Engineer: What surface does the binder cover on this YXWGXW repeat-containing protein from Pandoraea sp.?

Target: MAAAISLATALFSPVSSAQPQSNVTVMIDRAPPPPVYERMPSPRRGYIWSPGYWRWTGRRHIWVNGQWVRARRGYRYQPPHWVRDGREWRFHPGDWHR

Starting binder: MRFFSREEAEAYLKMAFRYIEEARKLLEEGRDSEEIEDKIYRALSLLFQYLVSYYALNPYAKRRYEKYGSLIQDLLDELQ

The two are predicted to dock like this:
């Protein structure tokens, strides 16, 4: 069972975020810029790469670099990402799902 | 500053699939769960890079993300 790009589906679902201050739903009428190129660092055992993303400040997008997150057995991770919602774009913060 | 290309995003997906196949093979061989998990986490990392490289506007990308995510979930379910 897979998570859809536009939907948090059965593979991954929301749970307490690794970024608690991002609980406010952000929806804006413009697409984020293309993701900035990041070379994925060497794998770390027990970790999942959480890619960088554009964060909306209220007036512009700012790039946030990717980071390793420790895998949580029994939980599913979804990284921060943008999804188109009609004519707007919705930000989904990173979260863990059981 | 440069951006990911479509070709780079597609390459991540191909690499993720390779790790999924390797994890499946290790599971069938009865290998250690930590070794299998390592392959799964590598596949997830690459799949996530694919996800964020597109803005969820491409139906083809969405279907491929869902397909590979399902394969990974099957592996995780089989590990416990």
């Amino acid at each position: 069972m897979a998570a859809a790009i536009s939907l948090a589906t059965a593979l991954f679902s929301p749970v307490s975020s690794a970024q608690p201050q991002s609980n406010v739903t952000v929806m804006i009428d413009r697409a984020p810029p293309p993701p900035v190129y990041e070379r994925m660092p060497s794998p770390r055992r027990g970790y999942i790469w959480s890619p960088g993303y554009w964060r909306w400040t209220g007036r512009r997008h700012i790039w946030v670099n990717g980071q390793w997150v420790r895998a949580r057995r029994g939980y599913r991770y979804q990284p921060p990402h943008w999804v188109r919602d009609g004519r707007e774009w919705r930000f989904h913060p990173g979260d863990w799902h059981r | 500053m440069r951006f990911f290309s479509r070709e780079e995003a597609e390459a991540y997906l191909k690499m993720a699939f390779r790790y999924i196949e390797e994890a499946r093979k290790l599971l069938e061989e009865g290998r250690d769960s930590e070794e299998i998990e390592d392959k799964i986490y590598r596949a997830l990392s690459l799949l996530f890079q694919y996800l964020v490289s597109y803005y969820a506007l491409n139906p083809y990308a969405k279907r491929r993300y869902e397909k590979y995510g399902s394969l990974i979930q099957d592996l995780l379910d089989e590990l416990q």

Analyst: It covers a proline-rich loop and neighbouring strands bearing aromatic side chains and arginines, mostly with its second helix and the loops at its start and after that helix. All structures and binding effects here are computed from models, not measured.

Engineer: Each step mutates the parent, the best binder so far. What about R2V with F48L?

Analyst: The pair is predicted to be severely damaging. Binder Arg2, in the opening loop, makes a backbone hydrogen bond with target Tyr37, while Phe48 on helix 2 rests against target Ile48, Pro51, Tyr77 and Pro79. The variant has no reliable placement. Leucine may underfill that patch, but the two effects are inseparable.

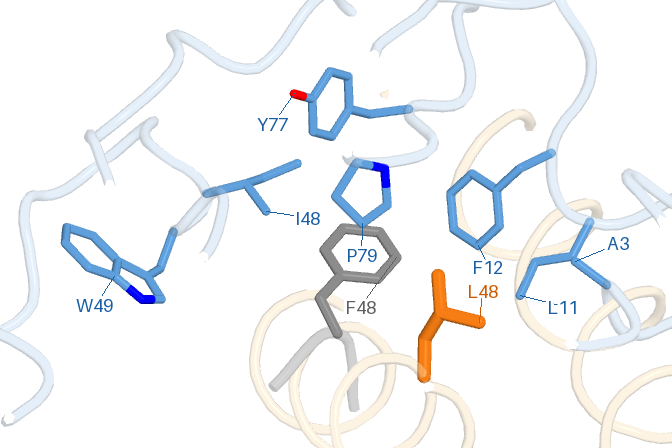
F48L overlaid on the parent's pose near target Ile48, Tyr77 and Pro79, with the old side chain gray, the new orange and target residues blue. Dashes in these pictures mark polar contacts in a single prediction; the discussion ignores those that don't recur across predictions.

Engineer: And R2W with F3V?

Analyst: These are predicted to be tolerated, without benefit, so the parent stays. Binder Trp2 still touches target Tyr37 but lacks the backbone bond. Binder position 3 trades target Pro34 for a graze of Tyr37. The binder shifts and gains hydrogen bonds elsewhere, which may compensate.

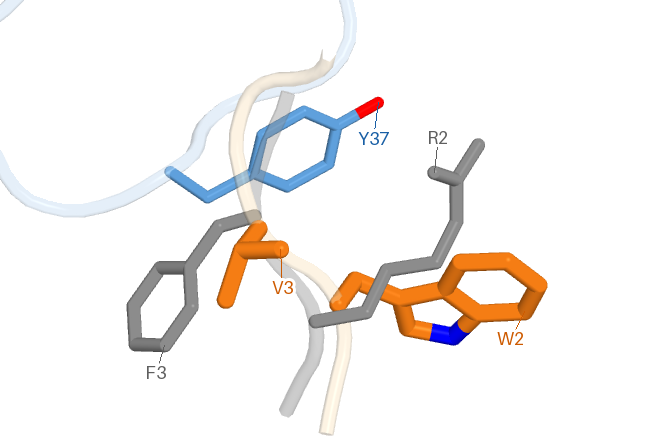
R2W and F3V beside target Tyr37, with the old binder overlaid on the new pose.

Engineer: L44M, on helix 2?

Analyst: It is predicted to be neutral and is not kept. Like leucine, methionine lies against target Ile48, so either hydrophobic side chain seems adequate.

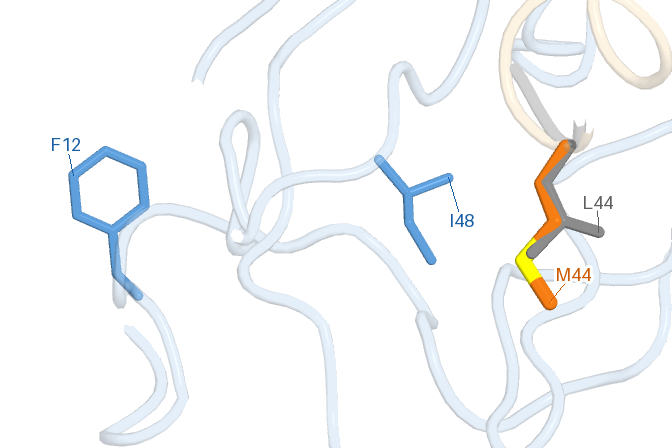
L44M with target Phe12 and Ile48.

Engineer: E37M, Y41L and L57H together?

Analyst: The prediction is heavily damaging. On helix 2, Glu37 loses its salt bridge to target Arg73, and Tyr41 its packing against target Gly46, Ile48 and Ala71. Binder loop position 57 leaves target Trp89. No replacement holds a lasting contact in the shifted pose, and any could be responsible.

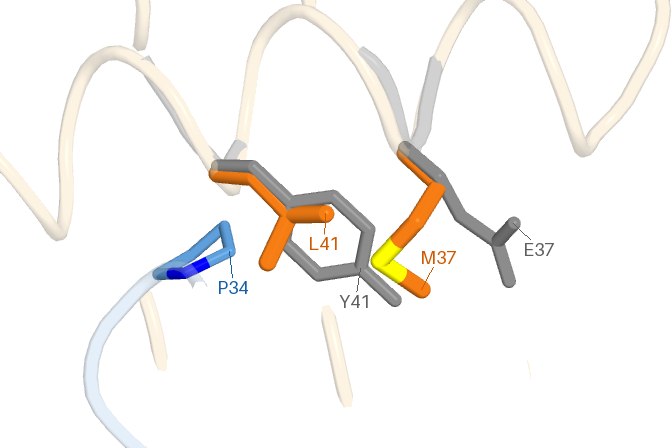
Y41L and E37M with target Pro34, the old binder overlaid on the new pose.

Engineer: What do F4P and E34M do?

Analyst: They are predicted to be very damaging. Binder Phe4 spans target Pro35, Val36 and Tyr37, whereas proline reaches only Tyr37. On helix 2, position 34 loses a faint touch with target Arg45. The binder moves, perhaps for want of the ring, though neither mutation is isolated.

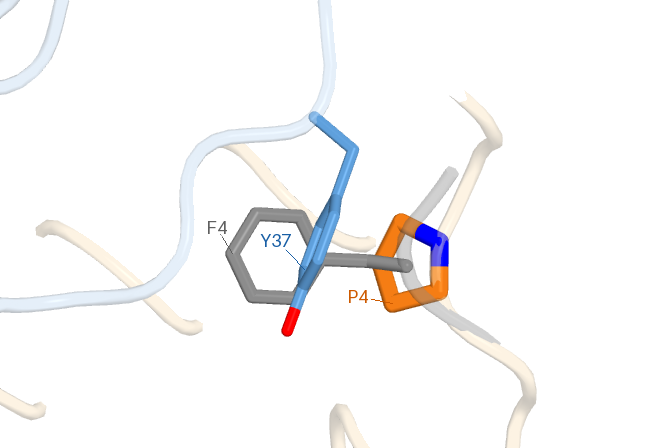
F4P beside target Tyr37, with the old binder overlaid on the new pose.

Engineer: E66K and Q73E, both on helix 3?

Analyst: This combination is predicted to be badly damaging. Binder Glu66 has no stable contact, while Gln73 hydrogen-bonds to target Arg76. Glutamate might be expected to suit arginine, yet no dependable pose emerges, and the contacts do not explain why.

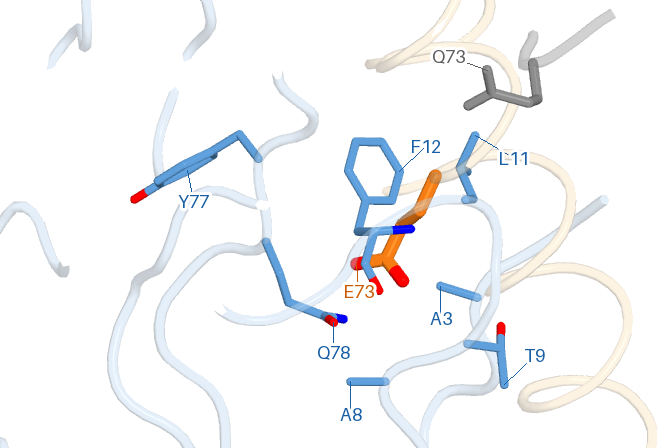
Q73E overlaid on the parent's pose near target Leu11, Phe12, Tyr77 and Gln78.

Engineer: Y65A, on the same helix?

Analyst: It is predicted to be tolerated, and the parent stands. The tyrosine only brushes target Gln78, and after a shift alanine brushes target Leu11. The ring apparently contributes little.

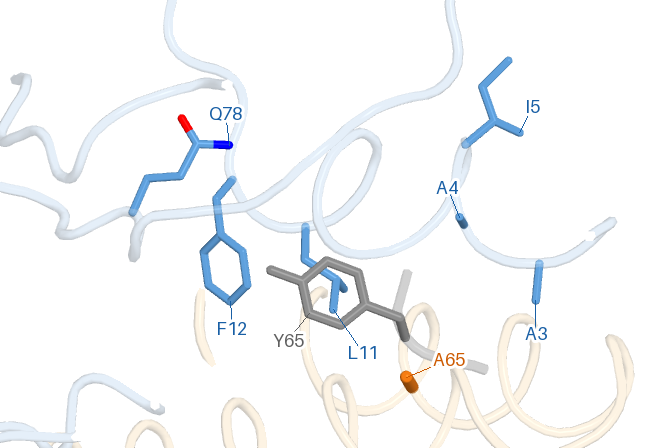
Y65A with target Leu11, Phe12 and Gln78.

Engineer: R42F with Q73R?

Analyst: Together they are predicted to be strongly damaging. In the parent, Arg42 on helix 2 leans on target Pro43, and Gln73 bonds to target Arg76. The variant cannot be placed with confidence. An arginine facing Arg76 could be repelled, but R42F may also contribute.

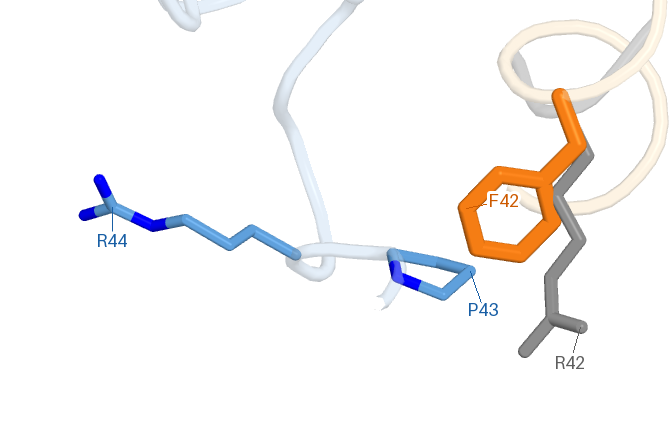
R42F overlaid on the parent's pose beside target Pro43 and Arg44.

Engineer: S70F, on helix 3?

Analyst: That is predicted to be damaging. The serine has no regular partner. Phenylalanine reaches target Arg76, but in a different binding pose, suggesting that its bulk disturbs the original fit.

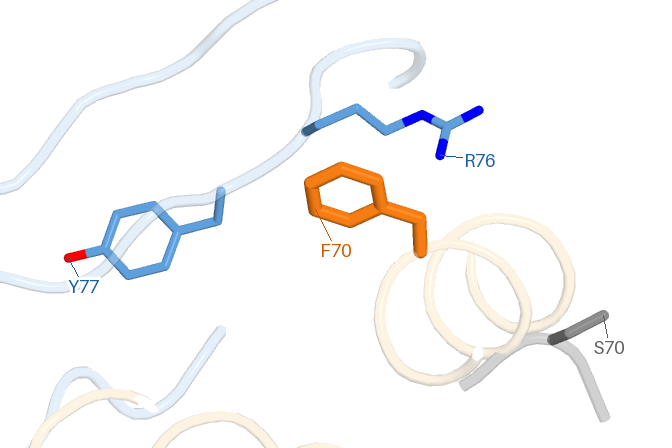
S70F near target Arg76 and Tyr77, with the old binder overlaid on the new pose.

Engineer: A56P, in the loop after helix 2?

Analyst: This is predicted to be advantageous and becomes the parent. Alanine touches target Val83, while proline has no persistent contact. However, the pose shifts: binder Tyr55 hydrogen-bonds to the backbone of target Pro32, and binder Asp77 forms a salt bridge with target Arg76, although some helix 2 packing is lost. Proline restricts the backbone, so it may help by shaping the loop.

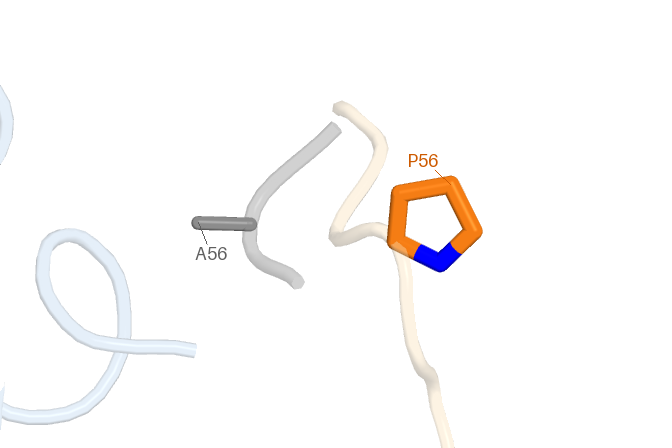
A56P with the old binder overlaid on the new pose and no target residue close enough to draw.

Engineer: V52A with L57D?

Analyst: The pair is predicted to be advantageous, and both carry forward. On helix 2, Ala52 keeps target Pro51 but gives up valine's contact with target Pro35. Binder position 57, by now touching target Ala3, instead forms a salt bridge with target Arg84 and packs against Trp89. Charge pairing or a closer fit around alanine could explain the gain.

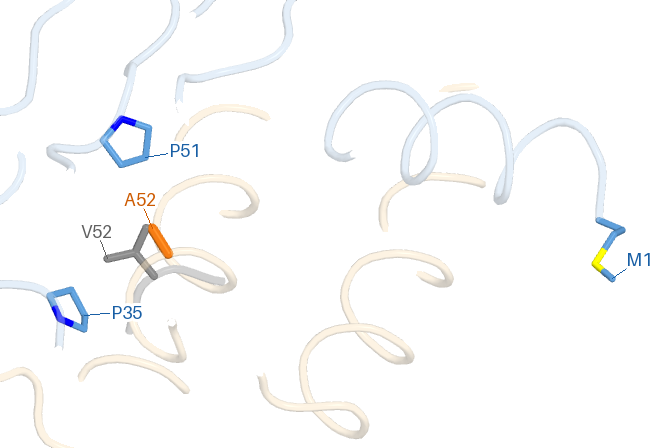
V52A with target Met1, Pro35 and Pro51.

Engineer: A9L, L46Y and Q73D?

Analyst: Predicted to be advantageous, all three enter the parent. Position 9 on helix 1 has no consistent target contact before or after. On helix 2, the larger Tyr46 keeps target Met40 and adds Pro43. Binder Asp73 turns the hydrogen bond with target Arg76 into a salt bridge, while the opening loop loses some contacts. No mutation earns individual credit, and Q73E's earlier result alongside E66K cautions against assuming any acid will do.

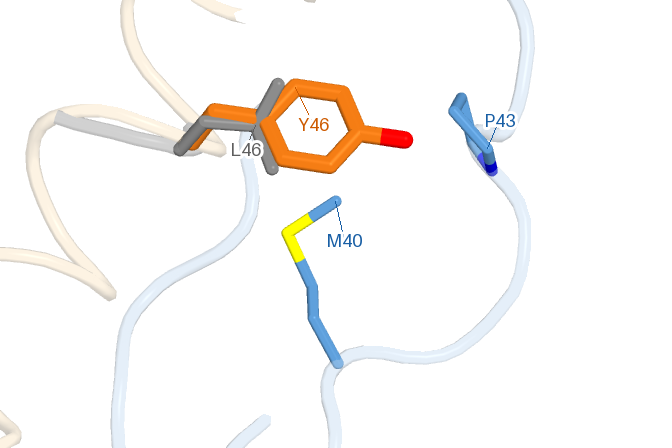
L46Y with target Met40 and Pro43.

Engineer: E34F and S53P, both on helix 2?

Analyst: The models predict a severely damaging effect. Binder Glu34 and Ser53 only skim target Arg45 and Pro35, respectively, yet the variant has no convincing pose. Proline may distort the helix end, though E34F is not cleared: both variants replacing Glu34 fare poorly.

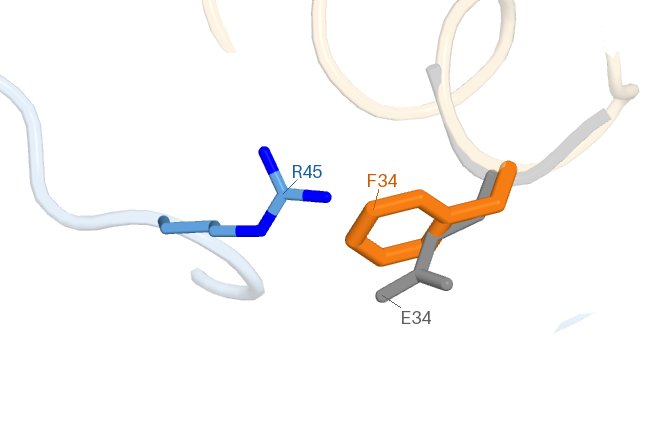
E34F overlaid on the parent's pose beside target Arg45.

Engineer: Q80K, at the binder's C-terminus?

Analyst: It is predicted to be tolerated but is not adopted. Glutamine has no settled contact, and lysine sits near the like-charged target Arg98. A mobile tail may soften any repulsion.

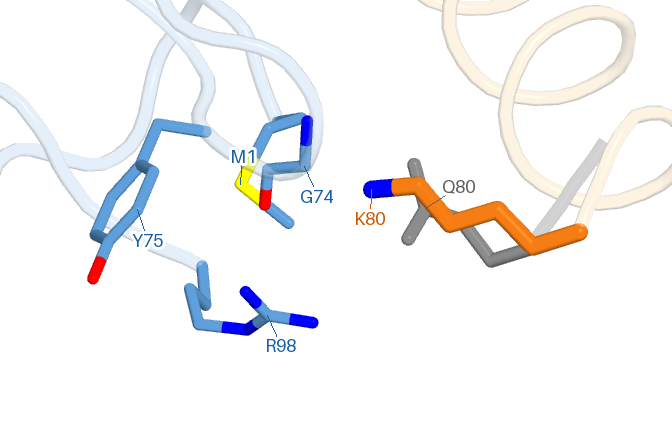
Q80K with target Gly74, Tyr75 and Arg98.

Engineer: S33Q, early in helix 2?

Analyst: The predicted effect is neutral, leaving the parent unchanged. Serine hydrogen-bonds to target Arg73, which glutamine scarcely reaches, so that bond seems dispensable.

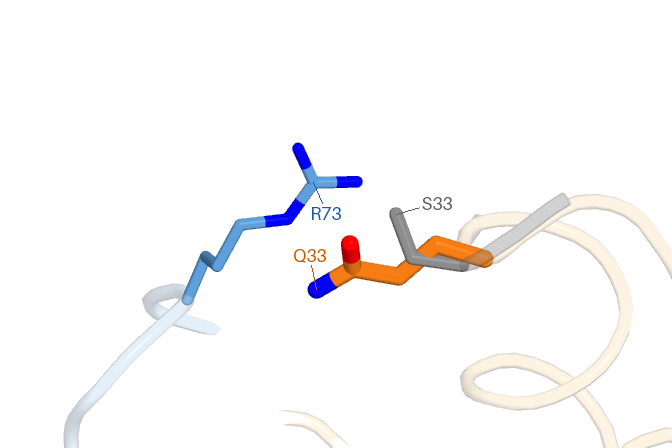
S33Q beside target Arg73.

Engineer: F48W?

Analyst: It is predicted to be damaging and is dropped. Tryptophan meets the same target residues as phenylalanine, Ile48, Pro51, Tyr77 and Pro79, but binder Leu44 loses its contact with target Ile48. The larger ring may crowd the patch.

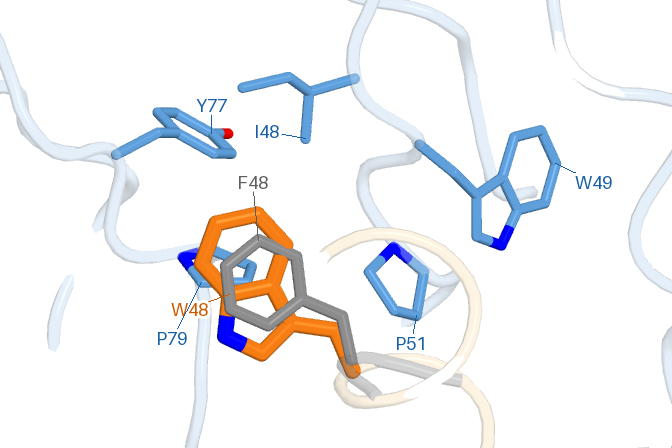
F48W among target Ile48, Trp49, Pro51, Tyr77 and Pro79.

Engineer: Which design comes out best?

Analyst: The one carrying A9L, L46Y, V52A, A56P, L57D and Q73D. It is predicted to be far better than the start, with a confidently modelled interface.

Final binder: MRFFSREELEAYLKMAFRYIEEARKLLEEGRDSEEIEDKIYRALSYLFQYLASYYPDNPYAKRRYEKYGSLIDDLLDELQ

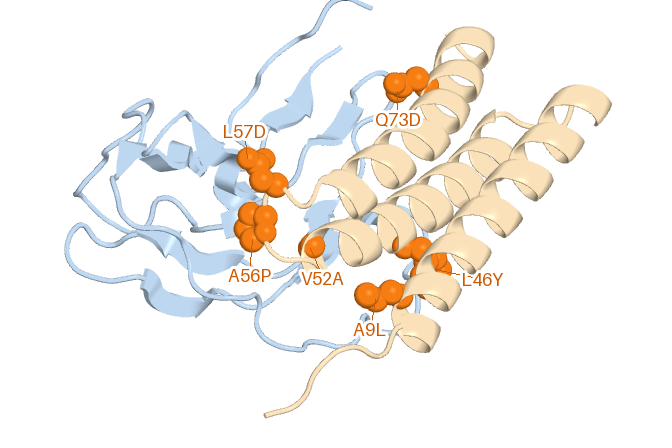
The final complex, with the target pale blue, the binder pale orange and side chains that differ from the start as orange spheres.

Engineer: What does this target want from a binder?

Analyst: The predictions favor a hydrophobic helix 2 face, with binder Phe48 on the patch around target Ile48 and Pro51, flanked by Tyr41, leucine or methionine at 44, Tyr46 and a small Ala52. Binder Ser45 and Gln49 hydrogen-bond to target Trp49, and Phe4 covers target Tyr37. In the binder's loop, Tyr55, Pro56 and Asp57 gather around target Trp89, with proline advantageous on its own.

At the edges, the favored design pairs acids with arginines: binder Glu37 with target Arg73, and binder Asp73 and Asp77 with target Arg76. The support for Tyr46, Ala52, Asp57 and Asp73 comes only from combined mutations.

The predictions argue against tryptophan at binder position 48 and phenylalanine at 70. Less certainly, since each comes with another mutation, they disfavor leucine at 48, proline at 4 or 53, arginine at 73, and replacing Glu34, Glu37 or Tyr41 with aliphatic or otherwise nonpolar residues.